Nanobody variants against a fungal Arf GTPase activating protein

The target, a fungal Arf GTPase activating protein or one domain of it, has this sequence: MSNKELTKQEITDVFKKLKAARRENKACFDCGAKNPTWSSVTFGVYLCLDCSAVHRNMGVHITFESNRSVVLDSWTVDQLRIMKVSGNANAAEWFRAHGTGNYKDAKAKYTSSAGVKYRVRIKRLCVGVS

The starting nanobody, numbered sequentially along the chain like the target, is: QVQLQESGGGLVQPGGSLRLSCAASGDVSSIAAMGWYRQSPGKQRELVATIFSDGSTEHVYSVKGRFTISRENAKNAWYLQMNSLKPEDTGVYYCHAIDRYNRDSWGQGTQVTVSS

Structure prediction before any mutation:
Amino acid sequence: MSNKELTKQEITDVFKKLKAARRENKACFDCGAKNPTWSSVTFGVYLCLDCSAVHRNMGVHITFESNRSVVLDSWTVDQLRIMKVSGNANAAEWFRAHGTGNYKDAKAKYTSSAGVKYRVRIKRLCVGVS
Amino acid sequence: QVQLQESGGGLVQPGGSLRLSCAASGDVSSIAAMGWYRQSPGKQRELVATIFSDGSTEHVYSVKGRFTISRENAKNAWYLQMNSLKPEDTGVYYCHAIDRYNRDSWGQGTQVTVSS
Repeated sequence: MSNKELTKQEITDVFKKLKAARRENKACFDCGAKNPTWSSVTFGVYLCLDCSAVHRNMGVHITFESNRSVVLDSWTVDQLRIMKVSGNANAAEWFRAHGTGNYKDAKAKYTSSAGVKYRVRIKRLCVGVS
Repeated sequence: QVQLQESGGGLVQPGGSLRLSCAASGDVSSIAAMGWYRQSPGKQRELVATIFSDGSTEHVYSVKGRFTISRENAKNAWYLQMNSLKPEDTGVYYCHAIDRYNRDSWGQGTQVTVSS
């Protein structure tokens, strides 16, 4: 597993590429607001400020240090890998395929069996060679 | 957070059976998923099986029908029953937990060697 922090330029280049490649990453995963600047690294999705605050306030059972500002925070390679293997489109397809795509209550969605299996799945894809 | 300790590895002949155990201590109720991984010589570490807190399980194709992951709640223990062992199953086996805070915990590993 890699804990190396990236430079600000490297982070900017990664997110520029990710958002250019997938338009779904240009809108908040939860509410659709344009140009999200926050994320949940636990689920690999992009969030507006208000929805990021909802995730933060779900308590210790969902995300403790998951929320990251795309602009203001530092990022490790492992955190960026999560964003690459997930992203809004992949997360949306997963939740839709598992019967939770229309959940309105964020806590219910992200603590559901589908939510748990999704965050386990993307973390497993990012478990590196030792 | 949790601490994990594997046991039950050893040397076994092809076709034999072995049961690995993973003992957990600490905040065991926080575990959302437990998995077994293995690392064979010259290969990357790979997932073998997962059991989720709701009791559902997943096994990779290469071990399906031969390996069974299970949990014994009373002992805070997880098991990997390995039957019909083949030389290609040789490797170091690790248990791995992901908790409700999305934190990883790994055991130290136990060696399984399948050789005649």

Nothing here is measured in a laboratory; structures and outcomes alike are computed predictions.

Once Tyr101 to Phe and Asn102 to Ser are made in CDR3, the binder is predicted to grip the target far more loosely than the starting design, which stays the reference. There, Tyr101 rests on the target's Val60 and His61, while Asn102 touches its Thr42 and hydrogen-bonds to its Arg119 and, through backbone, Lys123. Phe lacks a hydroxyl and Ser has less reach, but the variant has no reliable placement to show which loss matters.

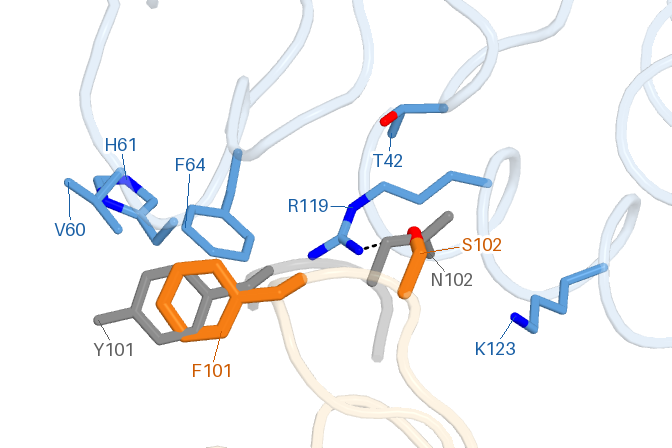
Tyr101 to Phe and Asn102 to Ser beside the target's Val60, His61, Arg119 and Lys123, with old side chains gray, new ones orange and target residues blue. Throughout, dashed lines are the polar contacts of just the one model drawn; the text follows the consensus of the predictions, so the two can differ.

As a variant of the reference, Thr50 to Gln in CDR2 with Arg100 to Tyr and Tyr101 to Phe in CDR3 is predicted to be a much weaker binder. Thr50 hydrogen-bonds to the target's Arg124, a bond the longer Gln may not reproduce, whereas Arg100 only grazes the target. No dependable complex emerges. Both variants so far share Phe101, but neither tests it alone.

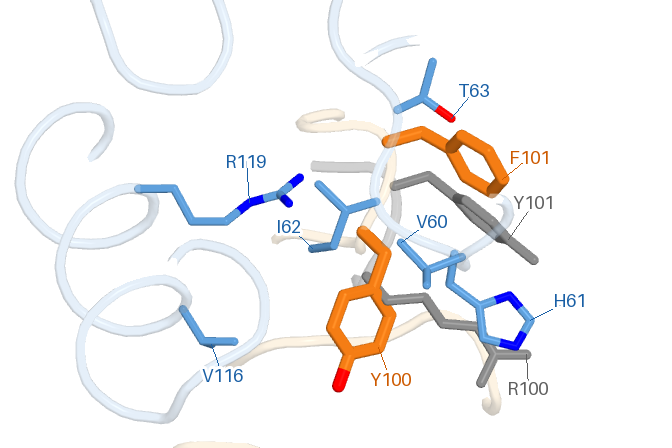
Arg100 to Tyr and Tyr101 to Phe near the target's Val60, His61, Ile62 and Arg119.

Introducing Phe52 to Tyr in CDR2 and His96 to Asp in CDR3 increases the predicted affinity, and this variant becomes the reference. Tyr52 lies against the target's Lys117 and Val120 just as Phe did. The visible difference is at position 96, where His makes no lasting contact but Asp forms a salt bridge with the target's Arg124. That charge pair is the likelier source of the gain, although the edits are not separated.

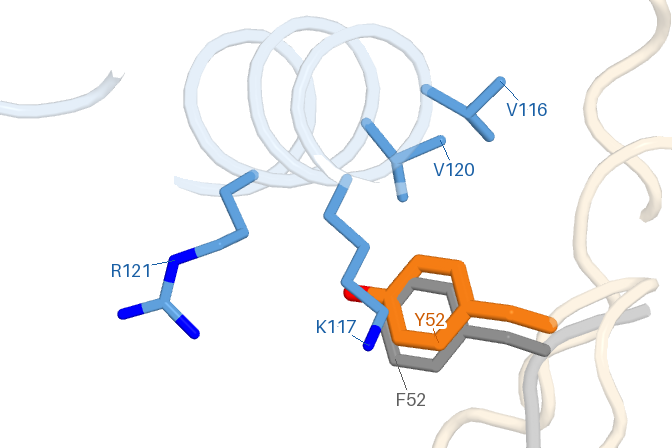
Phe52 to Tyr among the target's Val116, Lys117, Val120 and Arg121.

Against the target, the variant with Ser56 to Ala in CDR2 and Asp99 to Leu in CDR3 is predicted to perform far worse than the reference. Ala cannot make the hydrogen bond from Ser56 to the target's Lys117. Asp99 bonds to the target's Arg119 through backbone, so Leu might act indirectly, through loop shape or lost negative charge. With no trustworthy pose, both explanations remain conjecture.

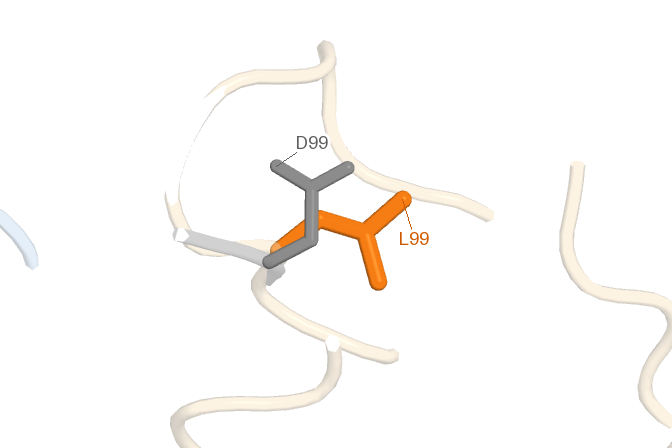
Asp99 to Leu laid onto the reference pose, with no target residue near enough to be drawn.

The thing to know about Ala32 to Leu in CDR1, with Asn102 to Asp and Asp104 to Gln in CDR3, is that the set strengthens the predicted interaction. Leu32 reaches the target's Val116 and Val120, a hydrophobic match where Ala hardly makes contact. Asp102 replaces a neutral hydrogen bond to the target's Arg119 with a salt bridge, while Gln104 gives up the bridge to its Lys123. The framework also engages: Tyr37 and Ala49 hydrogen-bond to the target's Arg124, and Leu47 meets its Leu125. These gains appear to outweigh the losses, which include hydrogen bonds from the binder's Asp54 and Asp99. All three edits pass into the new reference.

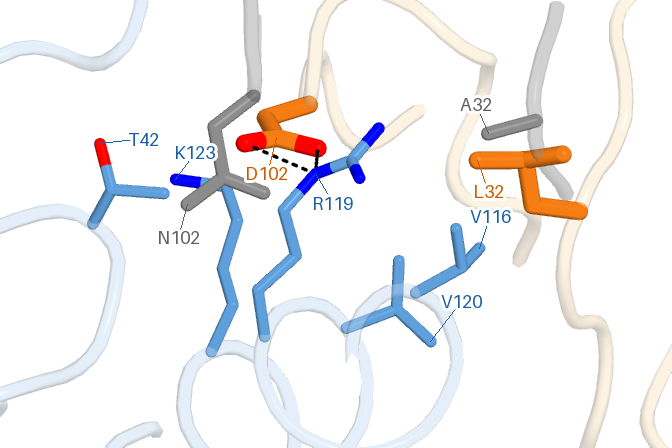
Ala32 to Leu and Asn102 to Asp with the target's Val116, Arg119, Val120 and Lys123.

Taken together, Tyr52 to Leu, Asp96 to Leu and Asp102 to Val push predicted binding sharply downward. The edits remove an aromatic ring and both carboxylates that pair with the target's Arg124 and Arg119. Aliphatic side chains cannot offset those positive charges, which plausibly explains why the variant finds no convincing position on the target.

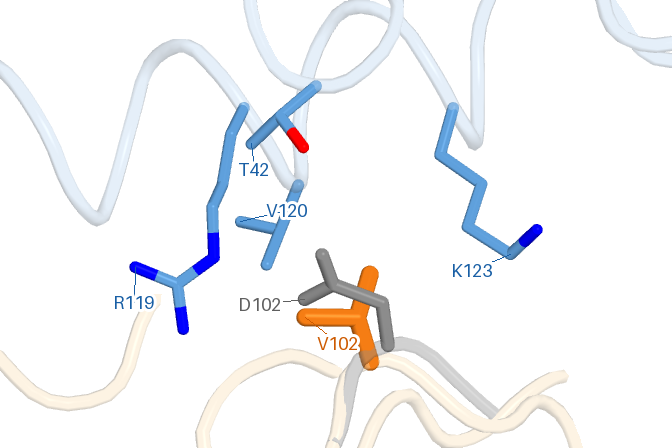
Asp102 to Val laid onto the reference pose near the target's Thr42, Arg119 and Lys123.

Once Met34 to Phe in CDR1, Ser56 to Glu and Tyr101 to Arg are made, the binder is expected to grip the target more tightly, and it becomes the reference. Ser56 offers only a hydrogen bond to the target's Lys117; the longer, charged Glu forms a salt bridge there and also touches and hydrogen-bonds to its His98. The binder's Tyr52 and Glu58 now meet the target's Trp94, while Ala33 and Tyr52 leave its Val120. Position 34 remains marginal, and neither Tyr nor Arg at 101 holds a steady contact at this stage, so Glu56 is the most plausible contributor.

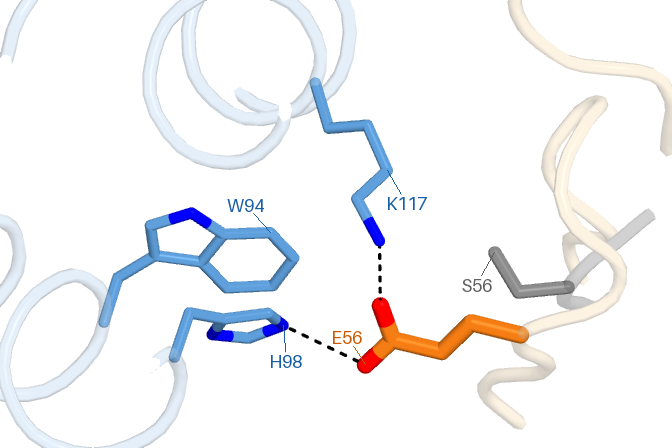
Ser56 to Glu with the target's Trp94, His98 and Lys117.

As a variant of this reference, Tyr52 to Val with Asp102 to Asn is a far weaker binder in the prediction. The small Val no longer reaches the target's Trp94 and Lys117. Asn102 trades the salt bridge to the target's Arg119 for a backbone hydrogen bond to its Lys123. The framework contacts of Tyr37, Leu47 and Ala49 gained earlier also disappear, suggesting that the disturbance spreads beyond the edited sites.

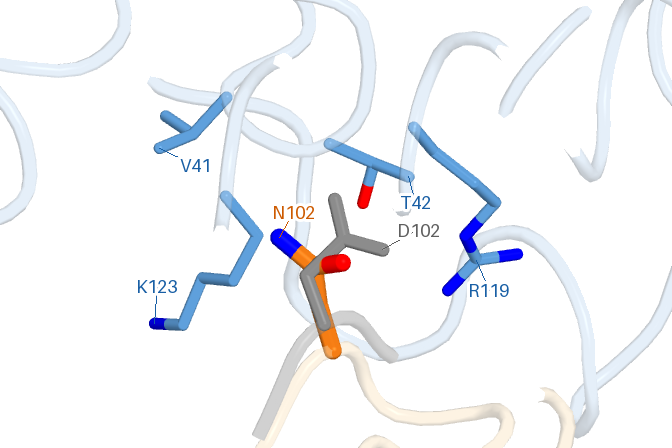
Asp102 to Asn, with the old binder laid onto the new pose, near the target's Thr42, Arg119 and Lys123.

Introducing Tyr52 to Asp, Asp54 to Glu and Asp102 to Leu greatly decreases the modelled affinity. In CDR2, Asp52 and Glu54 both form salt bridges with the target's Lys117, but the ring against its Trp94 is gone. Leu102 touches the target's Arg119 without pairing with its charge, and Leu32 loses both target valines. Another acid at an already paired lysine seems poor compensation.

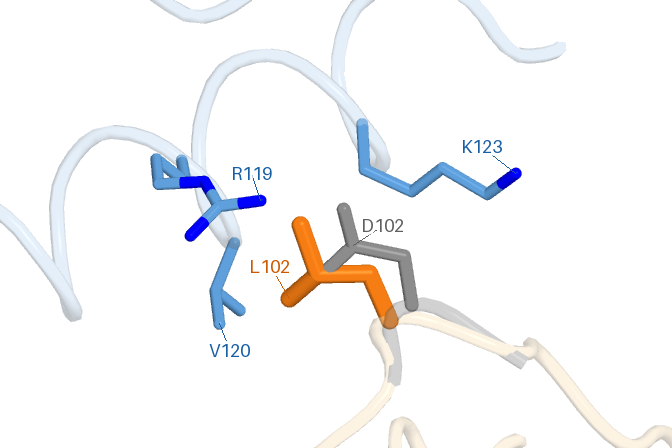
Asp102 to Leu beside the target's Arg119, Val120 and Lys123.

Against the target, the variant with Thr50 to Leu and Tyr52 to Leu performs far worse in the prediction. Leu cannot supply the hydrogen bond that Thr50 makes to the target's Arg124, nor the flat face that Tyr52 presents to its Trp94 and Lys117. Either loss could matter, and the complex is too uncertain to decide between them.

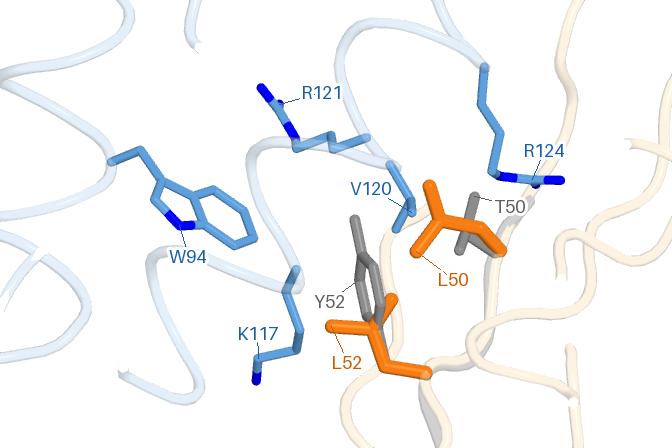
Thr50 to Leu and Tyr52 to Leu laid onto the reference pose near the target's Trp94, Lys117 and Arg124.

The thing to know about Tyr52 to Glu with Asp54 to Glu is that the pair greatly weakens the predicted interaction. Glu52 touches the target's Lys117 but not its Trp94, and Glu54 holds no persistent contact where Asp has a salt bridge. The framework again loses bonds to the target's Arg124 and contact with its Leu125. Negative charge alone does not appear to replace the ring.

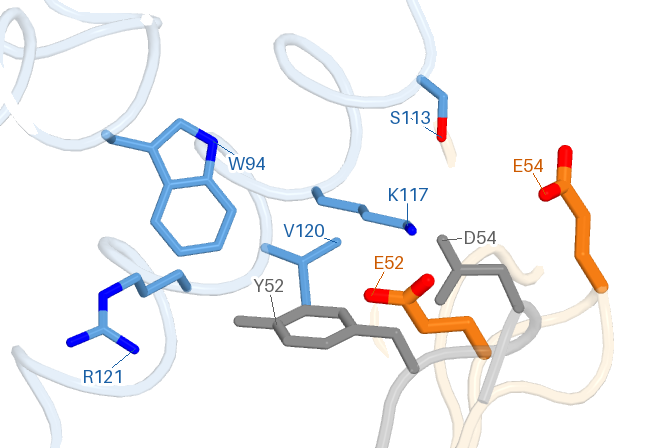
Tyr52 to Glu and Asp54 to Glu around the target's Trp94, Ser113 and Lys117.

In combination, Leu32 to Asp, Glu56 to Ser and Gln104 to Asp push computed binding steeply downward. Asp32 and Asp104 gain salt bridges with the target's Arg119 and Lys123. However, position 32 loses the target's Val120, Ser56 keeps only a hydrogen bond to its Lys117, and Tyr52 and Glu58 leave its Trp94. Here new salt bridges apparently fail to repay the lost packing and the reach of Glu56.

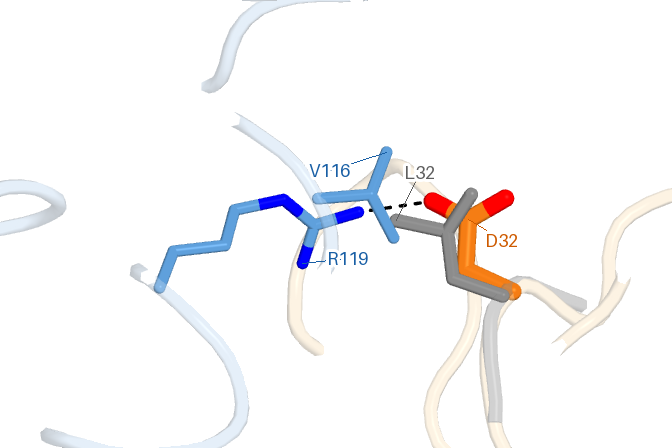
Leu32 to Asp, with the old binder laid onto the new pose, beside the target's Val116 and Arg119.

Once Asp96 to His, Arg100 to Trp and Asp102 to Asn are made, the binder is predicted to hold the target far more loosely. Two edits restore starting residues and remove the acids paired with the target's Arg124 and Arg119. The third puts a bulky ring where Arg100 makes a backbone hydrogen bond to that Arg119. Lost charge pairing is a reasonable explanation, but without a credible pose a contribution from Trp cannot be excluded.

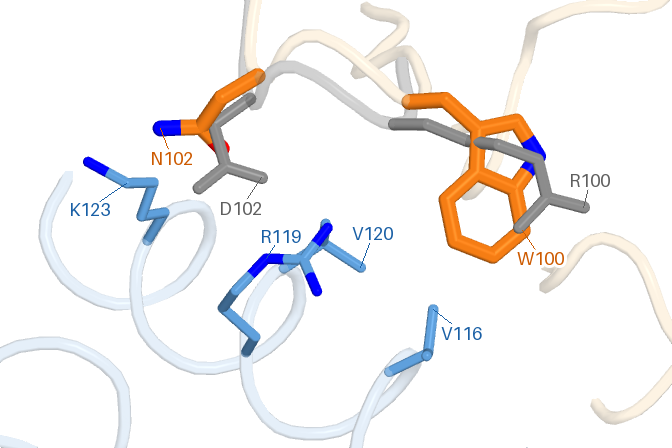
Arg100 to Trp and Asp102 to Asn laid onto the reference pose near the target's Val116, Arg119 and Lys123.

As a variant of the reference, Ile98 to Thr with Arg100 to His, both in CDR3, is predicted to be about equally effective, and the reference stands. Thr98 keeps contact with the target's Val120 and exchanges packing against its Lys123 and Arg124 for a hydrogen bond to Arg124. His100 preserves the backbone bond to the target's Arg119, consistent with a contact that needs no particular side chain.

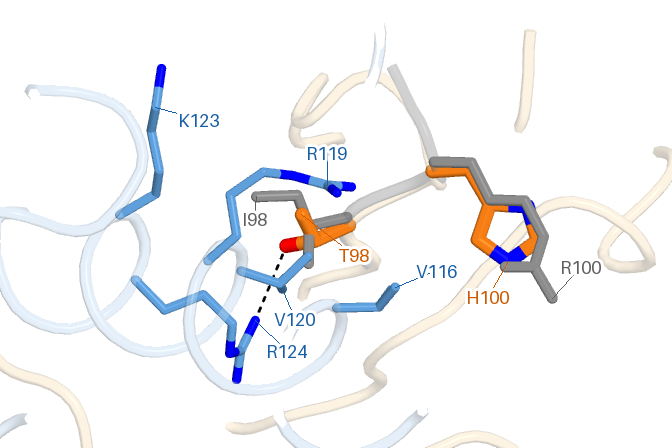
Ile98 to Thr and Arg100 to His along the target's Arg119, Val120, Lys123 and Arg124.

Introducing Asp54 to Phe and Arg100 to Tyr decreases the predicted affinity. Phe54 lies against the target's Ser113, Val116 and Lys117 but forfeits the salt bridge to that lysine. Tyr100 keeps the backbone bond and adds contact with the target's His61. The binder shifts, and framework residues Tyr37 and Gln44 lose the target's Val127 and Gly128. The added aromatic surface seems not to cover these costs.

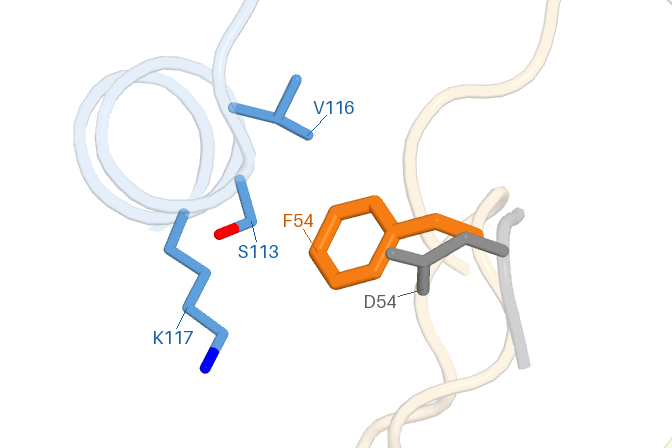
Asp54 to Phe, with the old binder laid onto the new pose, beside the target's Ser113, Val116 and Lys117.

Against the target, the variant with Phe34 to Met, Tyr52 to His and Glu56 to Ser is expected to perform worse than the reference. Position 34 stays peripheral. His52 touches the target's Lys117 and Val120 but misses its Trp94, while Ser56 gives up the salt bridge and the contact with its His98. The decline is milder than in variants with no ring at 52, though the accompanying edits differ.

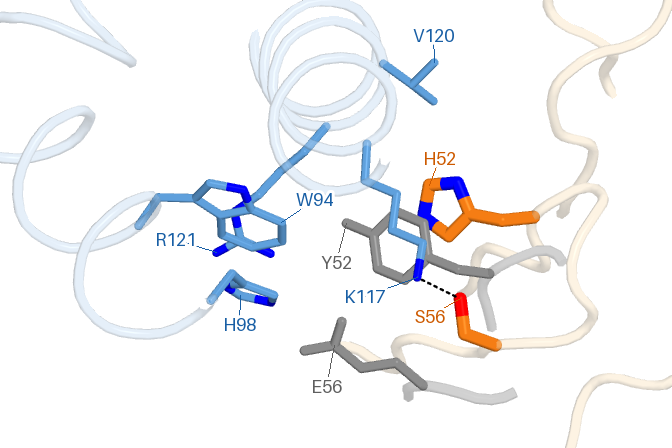
Tyr52 to His and Glu56 to Ser near the target's Trp94, His98, Lys117 and Val120.

The best design overall is the reference established by the seventh variant. It carries Leu32, Phe34, Tyr52, Glu56, Asp96, Arg101, Asp102 and Gln104, has a confidently modelled interface, and is predicted to bind far better than the start.

Its sequence is: QVQLQESGGGLVQPGGSLRLSCAASGDVSSILAFGWYRQSPGKQRELVATIYSDGETEHVYSVKGRFTISRENAKNAWYLQMNSLKPEDTGVYYCDAIDRRDRQSWGQGTQVTVSS

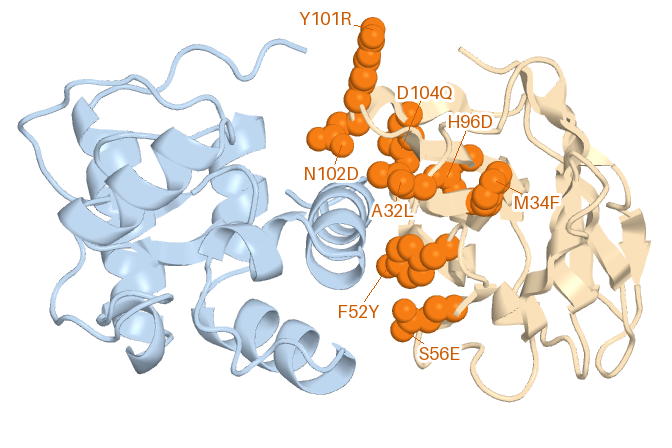
The whole final complex, with the target pale blue, the binder pale orange and side chains that differ from the start as orange spheres.

The predictions favor a binder that meets this target's basic helical surface with well-placed acids: Asp54 and Glu56 for the target's Lys117, Glu58 for its Arg121, Asp96 for its Arg124 and Asp102 for its Arg119. They also favor an aromatic ring at binder position 52 against the target's Trp94 and Lys117, a hydrophobic Leu32 on its Val116 and Val120, and a small hydrogen-bonding Thr50 at its Arg124. Framework residues Tyr37, Gln44, Arg45, Leu47, Ala49 and Trp106 complete the interface along the target's Arg124 to Gly128. Binder positions 98 and 100 tolerate Thr and His together.

The predictions disfavor neutralizing the paired acids, putting aliphatic or acidic residues at 52, and exchanging hydrophobic packing for extra charge. Because every variant combines edits, these preferences rest on recurring patterns and modelled contacts, with no single residue tested alone.